# Mutating a minibinder against an Actinomycetes FAD-binding domain-containing protein

The target was an FAD-binding domain-containing protein from Actinomycetes.

Target sequence: MITGLDVRYPAGDHPLAGRRVPDATLKTAHGATRVHELLHAARPVLLNLSGNTEVTAAGWTDRVDVVEARSEHDYWPVPVVGEVDAPAALLIRPDGHVAWVADADVPPDVPALRTALSTWFGPAKTVTP

Starting binder: MKELLLRLFDLLETSVKLYLKGGDKEFVLERIHRKKRRLNNDNNLDQRAFAKRKKRFIRYAIAKLIEAAGMDEEEAEKYLKEIMRLYDAAQ

Co-folded model of the target and the binder:
């Protein structure tokens, strides 16, 4: 699709993309939790693990739960693949599958996040100045 | 394998210090330093898996260096090829 000089990562290249999200342990402002606890409401979750303010669901906050947390462990075990670095952020569908992931080692692909949000959850709501 | 990865990160670090400025420099240097510390300090690290997971970072750093150094397409291709040969040898 894109030449090797376009180094932005599509969501499909990351080991976590398209997989059921691992049930990693997280730390939030309200205490410890696990990733799968966030999914009990059967709503999509945008999990921000880095505090990067560019990771946002503006225009989708009516449909997507935005959760700020930190991963307790630096590595997440993934079946078959083994240990992978804890990501900087994840967009998780209600069924628990990863729709978009931000690798901790590169800036997040914000255009790809917005594409994933619109693809899975419909158009952004109109923003009025 | 550890020695080749450290040599790769040293090469990138030297180039980053020479060509990158501001936030891009800080972002890439911090990550290079963390990776070198991990390689040096974690005796249980699976170095092949580690190198594989860092390919995205290495390609990102190369792209920033190509941009900052003002390389034309031919220079960029040669540079990418040279760095990726070292990466391939390290895994």
């Amino acid at each position: 699709m894109i030449t090797g000089l376009d180094v932005r990562y599509p969501a499909g290249d990351h080991p976590l993309a398209g997989r059921r999200v691992p049930d990693a342990t997280l730390k939030t402002a309200h205490g410890a939790t696990r990733v799968h606890e966030l999914l009990h409401a059967a709503r999509p979750v945008l999990l921000n693990l880095s505090g990067n303010t560019e990771v946002t669901a503006a225009g989708w906050t009516d449909r997507v739960d935005v959760v700020e947390a930190r991963s307790e462990h630096d590595y997440w075990p993934v079946p078959v693949v083994g240990e992978v670095d804890a990501p900087a952020a994840l967009l998780i569908r209600p069924d628990g599958h990863v729709a978009w992931v931000a690798d901790a080692d590169v800036p997040p692909d914000v255009p790809a996040l917005r594409t994933a949000l619109s693809t899975w959850f419909g158009p952004a709501k109109t923003v009025t100045p | 394998m550890k020695e080749l990865l450290l040599r790769l990160f040293d090469l990138l670090e030297t180039s980053v210090k020479l060509y990158l400025k501001g936030g891009d420099k800080e972002f890439v240097l911090e990550r290079i330093h963390r990776k070198k510390r991990r390689l040096n300090n974690d005796n249980n690290l699976d170095q092949r898996a580690f190198a594989k997971r860092k390919k995205r970072f290495i390609r990102y750093a190369i792209a920033k260096l190509i941009e900052a150094a003002g390389m034309d397409e031919e220079e960029a291709e040669k540079y990418l090829k040279e760095i990726m040969r070292l990466y391939d040898a390290a895994q």

All structures here were computed, and every outcome comes from comparing predicted interfaces rather than from measurement.

## R31E, F57H, Y60F and A63I

The first candidate tried R31E, F57H, Y60F and A63I, and predicted binding fell sharply. In the starting design, binder Arg31 hydrogen-bonded to the backbone of target Ala104 and, like binder Phe57, lay against target Asp105. Binder Tyr60 rested on target Val106 and Pro107, while binder Ala63 had no consistent partner. The candidate could not be placed reliably. Glutamate beside an aspartate may have been repelled, but no mutation was isolated.

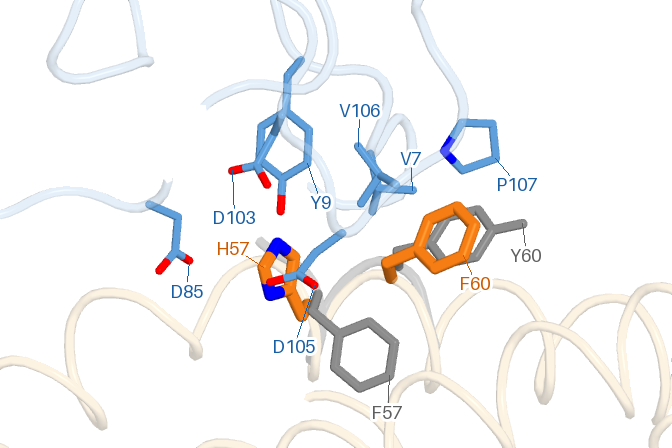
Y60F and F57H overlaid on the earlier pose near target Asp105, Val106 and Pro107, with old side chains gray, new ones orange and target residues blue. Each close-up shows one of several predicted models, with close polar atoms joined by dashes; the text follows the consensus of the predictions, so the two can differ.

## F27L and Y60P

Relative to the running best, still the starting design, F27L with Y60P greatly worsened predicted binding. Binder Phe27, on helix 2, had covered target Asp105, Val106 and Pro107, sharing the last two with binder Tyr60 on helix 3. No dependable pose remained. Both rings were removed from this loop, and proline may also have distorted the helix.

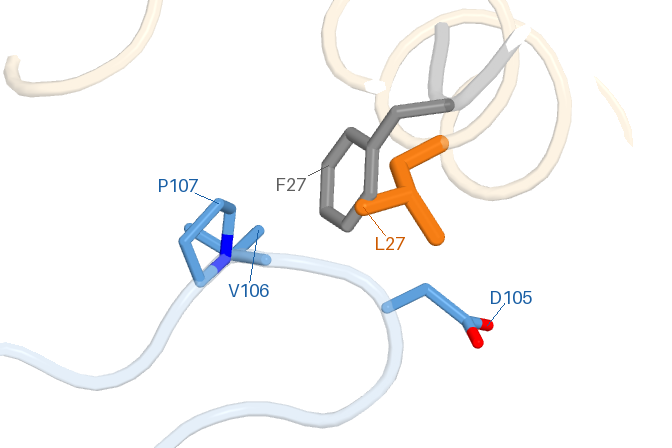
F27L beside target Asp105, Val106 and Pro107.

## F27L, K55L and F57Q

F27L, K55L and F57Q together weakened modelled binding severely. Binder Lys55 had made no lasting contact, but both binder phenylalanines had leaned on target Asp105. The candidate's position was uncertain, so the loss of aromatic packing is only a plausible explanation.

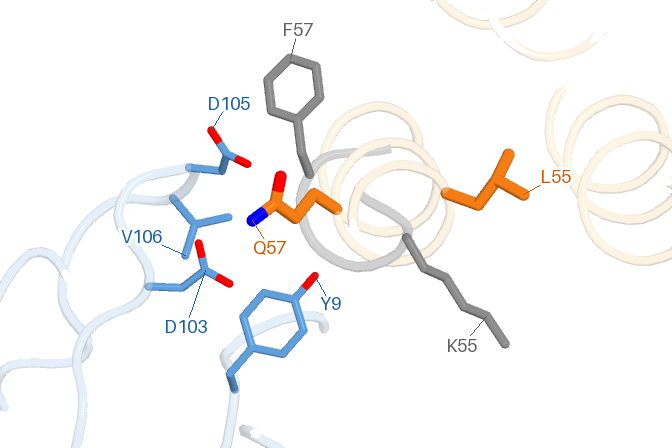
F57Q and K55L overlaid on the earlier pose near target Tyr9, Asp103, Asp105 and Val106.

## K35Q, R56Y, F57A and Y60F

With K35Q, R56Y, F57A and Y60F, the prediction was weaker binding than the running best. Binder Lys35 had formed a salt bridge with target Asp105, and binder Arg56 had lain against target Tyr9 and Asp13. The candidate removed both charges, the ring at binder position 57 and the hydroxyl at 60. With no convincing pose, these effects could not be separated.

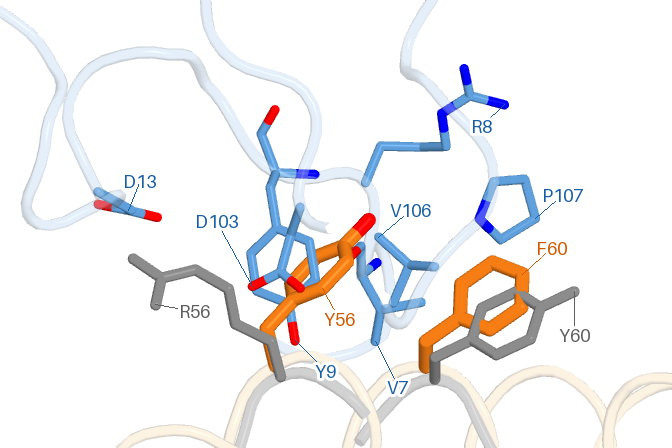
R56Y and Y60F overlaid on the earlier pose near target Tyr9, Asp13, Val106 and Pro107.

## K35R and R53H

The verdict on K35R with R53H was likely much worse binding. Binder Arg53 had only grazed target Glu83 and Val84, and arginine at binder position 35 kept the charge that had paired with target Asp105. Even so, the candidate found no settled pose, and the old contacts do not explain so large a loss.

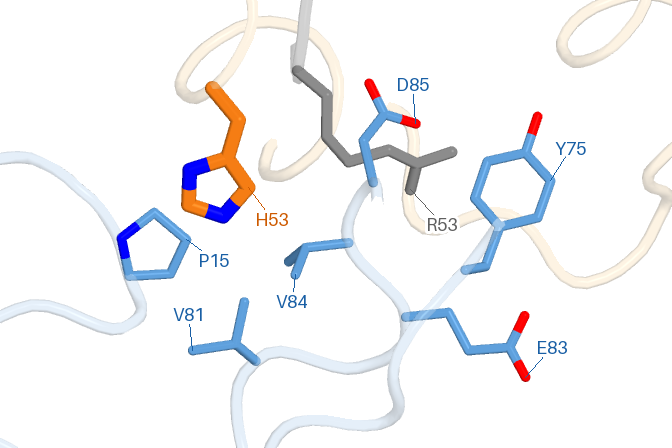
R53H beside target Glu83, Val84 and Asp85.

## K35H and R53N

When K35H and R53N were tried, predicted binding rose, and the candidate became the running best. The pose shifted. Binder Asn53 hydrogen-bonded to the backbone of target Glu83 and Asp85 and nestled against Val84 and Asp85, where arginine had made only glancing contact. Binder His35 merely brushed target Asp105, but binder Arg31 gained a salt bridge to it. A short amide suits an exposed strand edge, so the asparagine probably helped, though it was not tested alone.

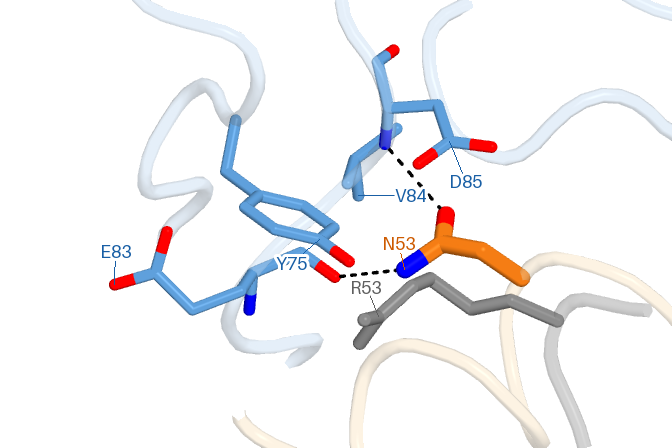
R53N beside target Glu83, Val84 and Asp85.

## R56Y and L80F

Against the new running best, modelled binding deteriorated with R56Y and L80F. Binder Arg56 had been lying against target Pro10, His14 and Asp103, with a salt bridge to the last. Tyrosine instead hydrogen-bonded to the backbone of target Asp13 and His14 and touched His14 and Pro15. Binder position 80 had no steady partner either way, suggesting that the new hydrogen bonds did not repay the lost charge pair.

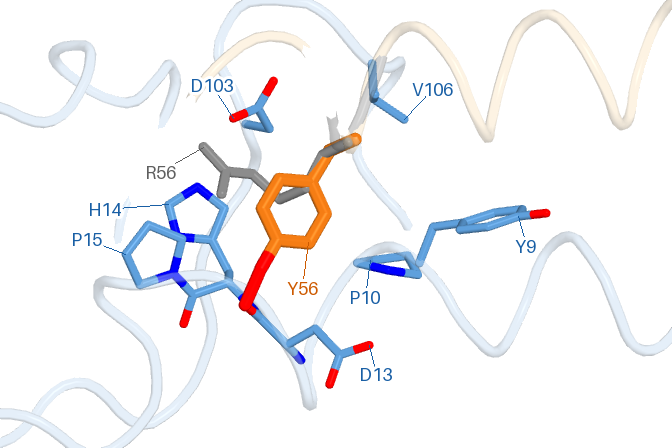
R56Y among target Asp13, His14, Pro15 and Asp103.

## R34K, A49M and K81R

R34K, A49M and K81R strengthened predicted binding, and all were carried forward. Binder Met49 settled against target Glu83, which alanine had scarcely reached. Binder Lys34 made faint new contact with target Asp105, and binder position 81 remained without a partner. Methionine's longer reach along the target strand is a reasonable but unisolated explanation.

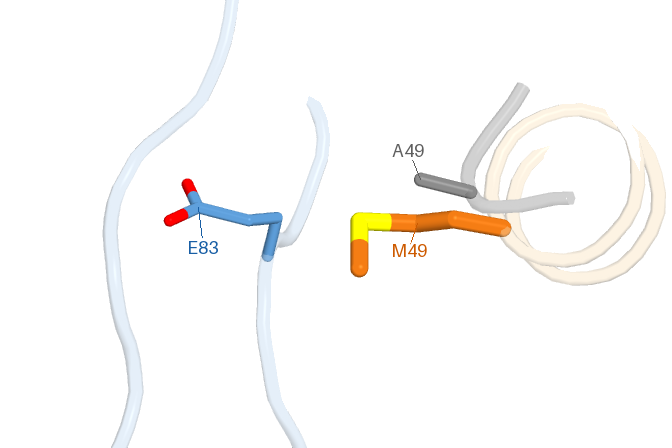
A49M beside target Glu83.

## F57H and Y60Q

For F57H with Y60Q, the computed call was far weaker binding than the running best. Binder Phe57 had rested on target Asp105, and binder Tyr60 on target Val106 and Pro107. With more polar residues at both positions, no reliable pose emerged. Glutamine in particular would be expected to cover valine and proline poorly.

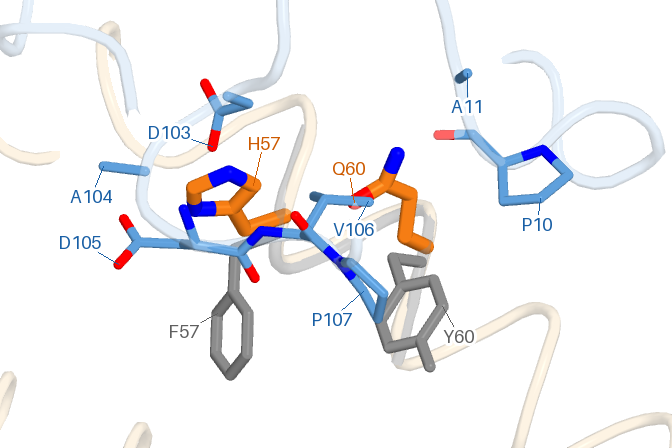
F57H and Y60Q overlaid on the earlier pose near target Asp105, Val106 and Pro107.

## F50L and R59Y

In short, F50L with R59Y likely made binding much worse. Binder position 50 lost its light touch on target Tyr75. Binder Tyr59 spread along target Val7, Arg8, Tyr9 and Pro10, whereas arginine had met Leu5. The pose shifted, binder His35 gained a hydrogen bond to target Asp105, and binder Arg56 bonded to target Pro10 and Asp13. However, binder Asn53 lost its backbone hydrogen bond and packing with target Asp85, which may have outweighed those gains.

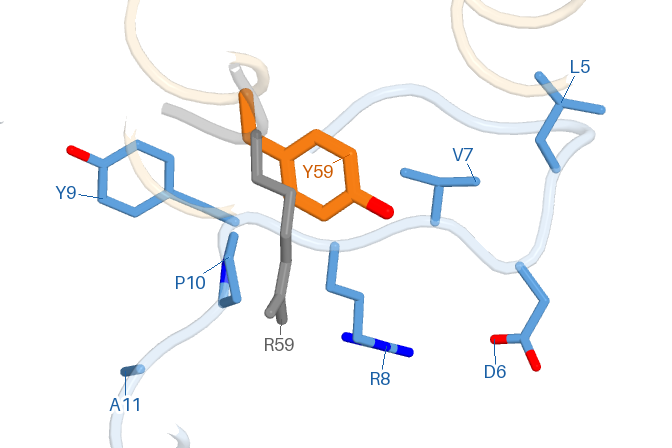
R59Y alongside target Leu5, Val7, Arg8, Tyr9 and Pro10.

## K54I and L80V

The next candidate tried K54I and L80V, and predicted binding dropped. Binder Lys54 had formed salt bridges with target Asp85 and Asp105; isoleucine only skimmed the latter. Binder position 80 lost the contact it had by then made with target Ile2. In the shifted pose, binder Arg31 reached target Asp85 and Ala104, and binder His35 bonded to target Asp105. But binder Met49 left target Glu83, and binder Asn53 released target Asp85. The lysine may have helped hold the binder against this strand.

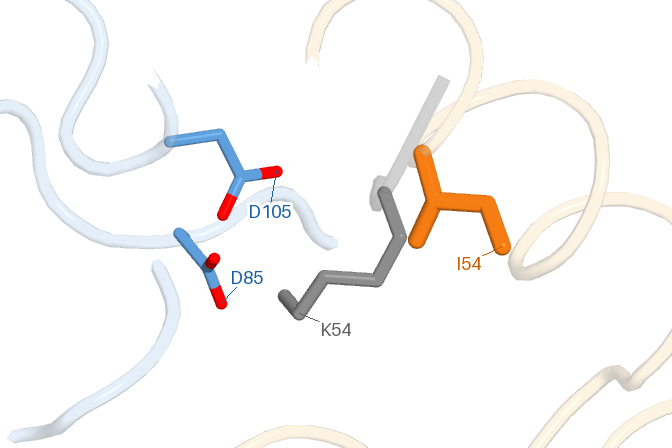
K54I near target Asp85 and Asp105.

## L65I, G70N, L80M and Y87W

Relative to the running best, predicted binding improved with L65I, G70N, L80M and Y87W, and all were kept. Only binder position 80, on helix 4, consistently touched the target: methionine met Leu5 and Val7, where leucine had met Ile2. Binder Arg59 also gained contact with target Pro10. A flexible nonpolar chain suits these greasy residues, but the other mutations could have acted through the binder's fold.

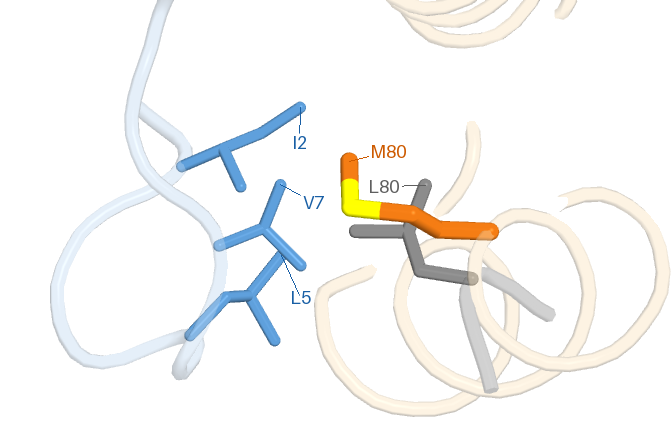
L80M near target Ile2, Leu5 and Val7.

## R31N and K52R

The effect of R31N and K52R was to strengthen modelled binding, making this candidate the running best. Binder Asn31 stayed against target Asp105 without arginine's salt bridge, and binder His35 now hydrogen-bonded to that aspartate and pressed against it. Binder position 52 had no regular contact. Binder Lys54 lost its bridge to target Asp105, binder Arg56 its packing on target Asp103, and binder Arg59 its contact with target Pro10. Close fit around the target aspartate may have mattered more than positive charge.

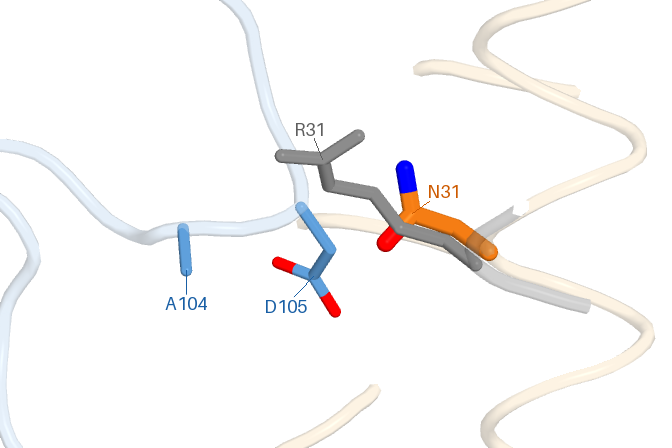
R31N beside target Ala104 and Asp105.

## A63M and E73K

For A63M with E73K, predicted binding was essentially unchanged, and the running best stood. Binder Met63 just reached target Tyr9, where alanine had no stable contact, and binder position 73 had no partner with either charge. Both seemed peripheral to the interface.

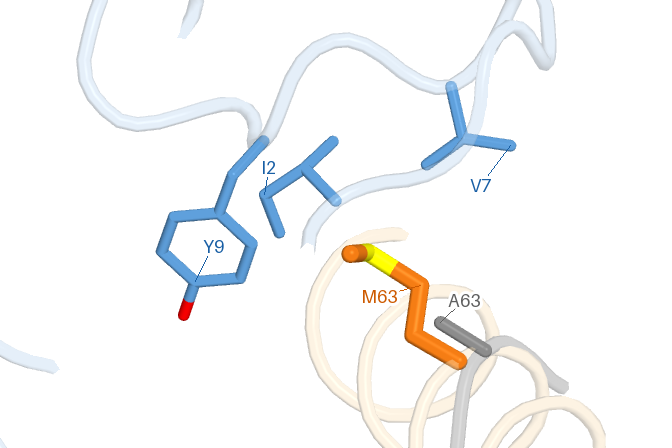
A63M near target Ile2, Val7 and Tyr9.

## N31F and E77R

The verdict on N31F with E77R was likely no change in binding, and neither was kept. Binder Phe31 lay against target Ala104 as well as Asp105, while binder position 77 stayed out of steady contact. Binder position 31 apparently tolerated a ring as readily as a small amide.

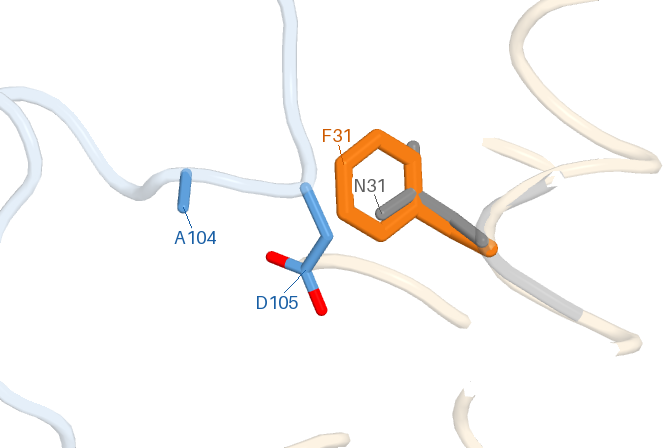
N31F beside target Ala104 and Asp105.

## F50K, F57M and A63R

Trying F50K, F57M and A63R sent predicted binding steeply down. Binder Phe50 had brushed target Tyr75, binder Phe57 had covered target Asp105, and binder Ala63 had no fixed partner. The candidate could not be positioned with confidence. Losing the rings may have harmed the interface or the binder's own packing.

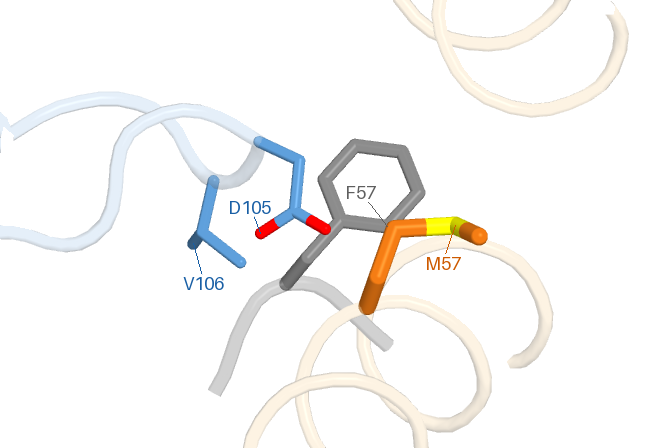
F57M near target Asp105 and Val106.

## L4V, G23K and N53F

Compared with the running best, L4V, G23K and N53F gave far poorer modelled binding. Binder positions 4 and 23 had no persistent contacts. Binder Phe53 touched target Pro15, Val81 and Val84, but its ring could not reproduce asparagine's hydrogen bonds to the strand. As the pose shifted, binder Arg38 traded target Asp74 for Asp85, and binder Lys54 regained target Asp105. Binder Met49 left target Glu83, and binder Arg56 left target His14. The missing backbone bonds are the likeliest cause.

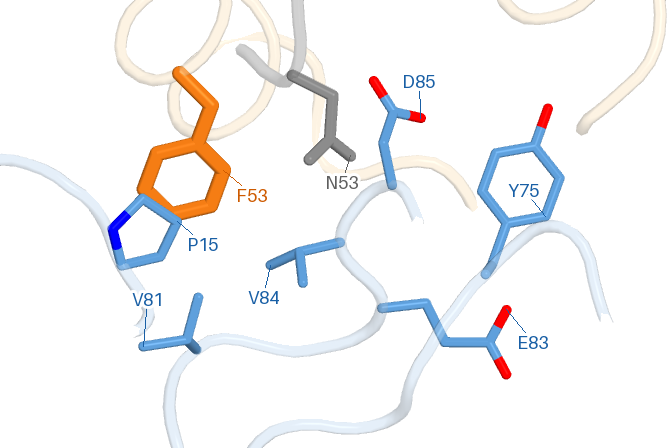
N53F among target Pro15, Val81, Glu83, Val84 and Asp85.

## R38K and F57L

R38K and F57L greatly weakened predicted binding. Binder Arg38 had formed a salt bridge with target Asp74 and lain against Tyr75; lysine hardly reached either. Binder Leu57 still contacted target Asp105, though binder Asn31 no longer did, and binder Arg56 regained packing on target Asp103. Arginine's longer reach and flat guanidinium group may suit an aspartate beside a tyrosine, but the lost phenylalanine could also be responsible.

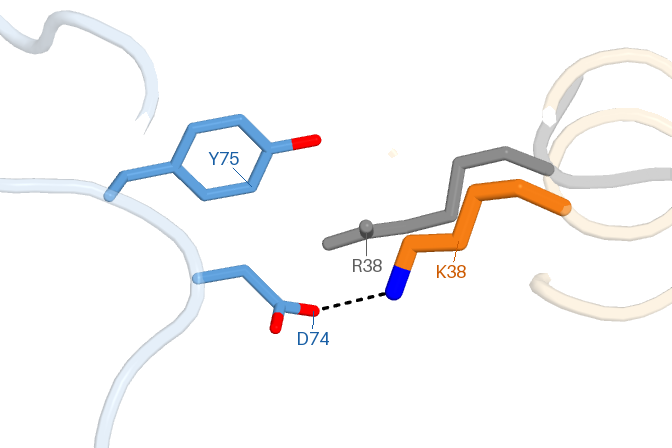
R38K beside target Asp74 and Tyr75.

## N53F and E73Y

The call for N53F with E73Y was much weaker predicted binding than the running best. Binder Phe53 met target Pro15 and Val81 in place of the backbone bonds to Glu83 and Asp85, and binder Met49 again lost target Glu83. Binder position 73 made no steady contact. A similar loss alongside different companion mutations pointed to N53F as the cause.

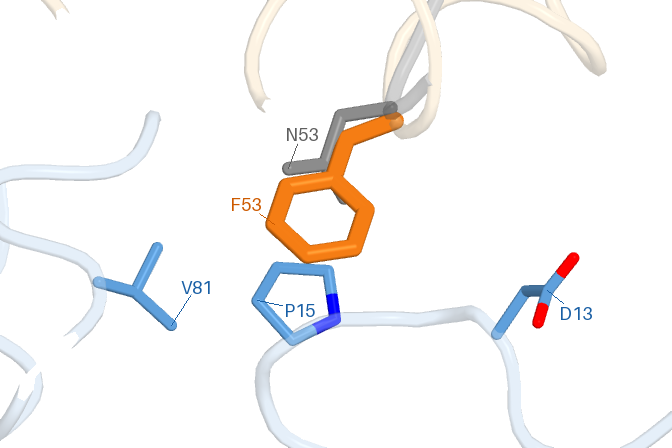
N53F near target Asp13, Pro15 and Val81, with the old binder overlaid on the new pose.

## The final design

The best design overall was the candidate that added R31N and K52R. It also carried R34K, K35H, A49M, R53N, L65I, G70N, L80M, K81R and Y87W. Its predicted binding was far better than the starting design's, and its interface was modelled with confidence.

Final binder: MKELLLRLFDLLETSVKLYLKGGDKEFVLENIHKHKRRLNNDNNLDQRMFARNKKRFIRYAIAKIIEAANMDEEEAEKYMREIMRLWDAAQ

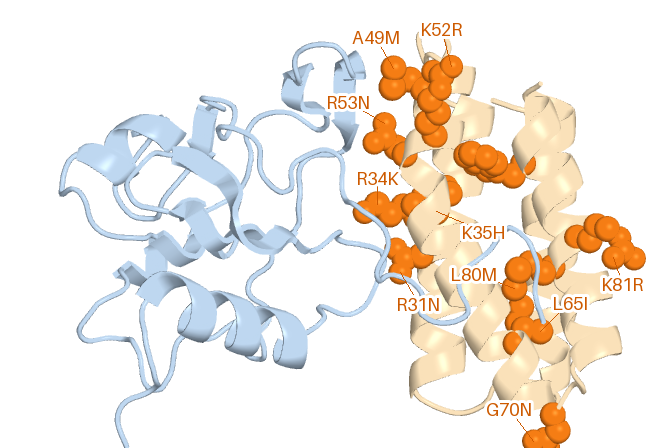
The final complex, with the target pale blue, the binder pale orange and side chains that differ from the start as orange spheres.

## What the predictions favored against this target

The site was largely acidic, and binder helices 2 and 3 carried the interface. At the target strand from Glu83 to Asp85, the predictions favored a small hydrogen-bonding side chain, asparagine, at binder position 53. Methionine at binder position 49 lay against target Glu83, and lysine at 54 paired with target Asp85.

Over the target loop from Asp105 to Pro107, they favored keeping binder Phe27, Phe57 and Tyr60. Every candidate that changed one of these fared worse, although always in combination with other mutations. Target Asp105 was also served by a hydrogen bond from binder His35 and by an uncharged neighbor at binder position 31, either asparagine or phenylalanine.

On the flanks, the predictions favored arginine at binder position 38, facing target Asp74 and Tyr75, and at 56, facing target His14 and Asp103. They argued against phenylalanine at binder position 53 and, less directly, against an acid at 31 or the removal of positive charge at 54 or 56. New contacts elsewhere did not rescue predicted binding in any candidate that loosened the hold of binder position 53 on the target strand.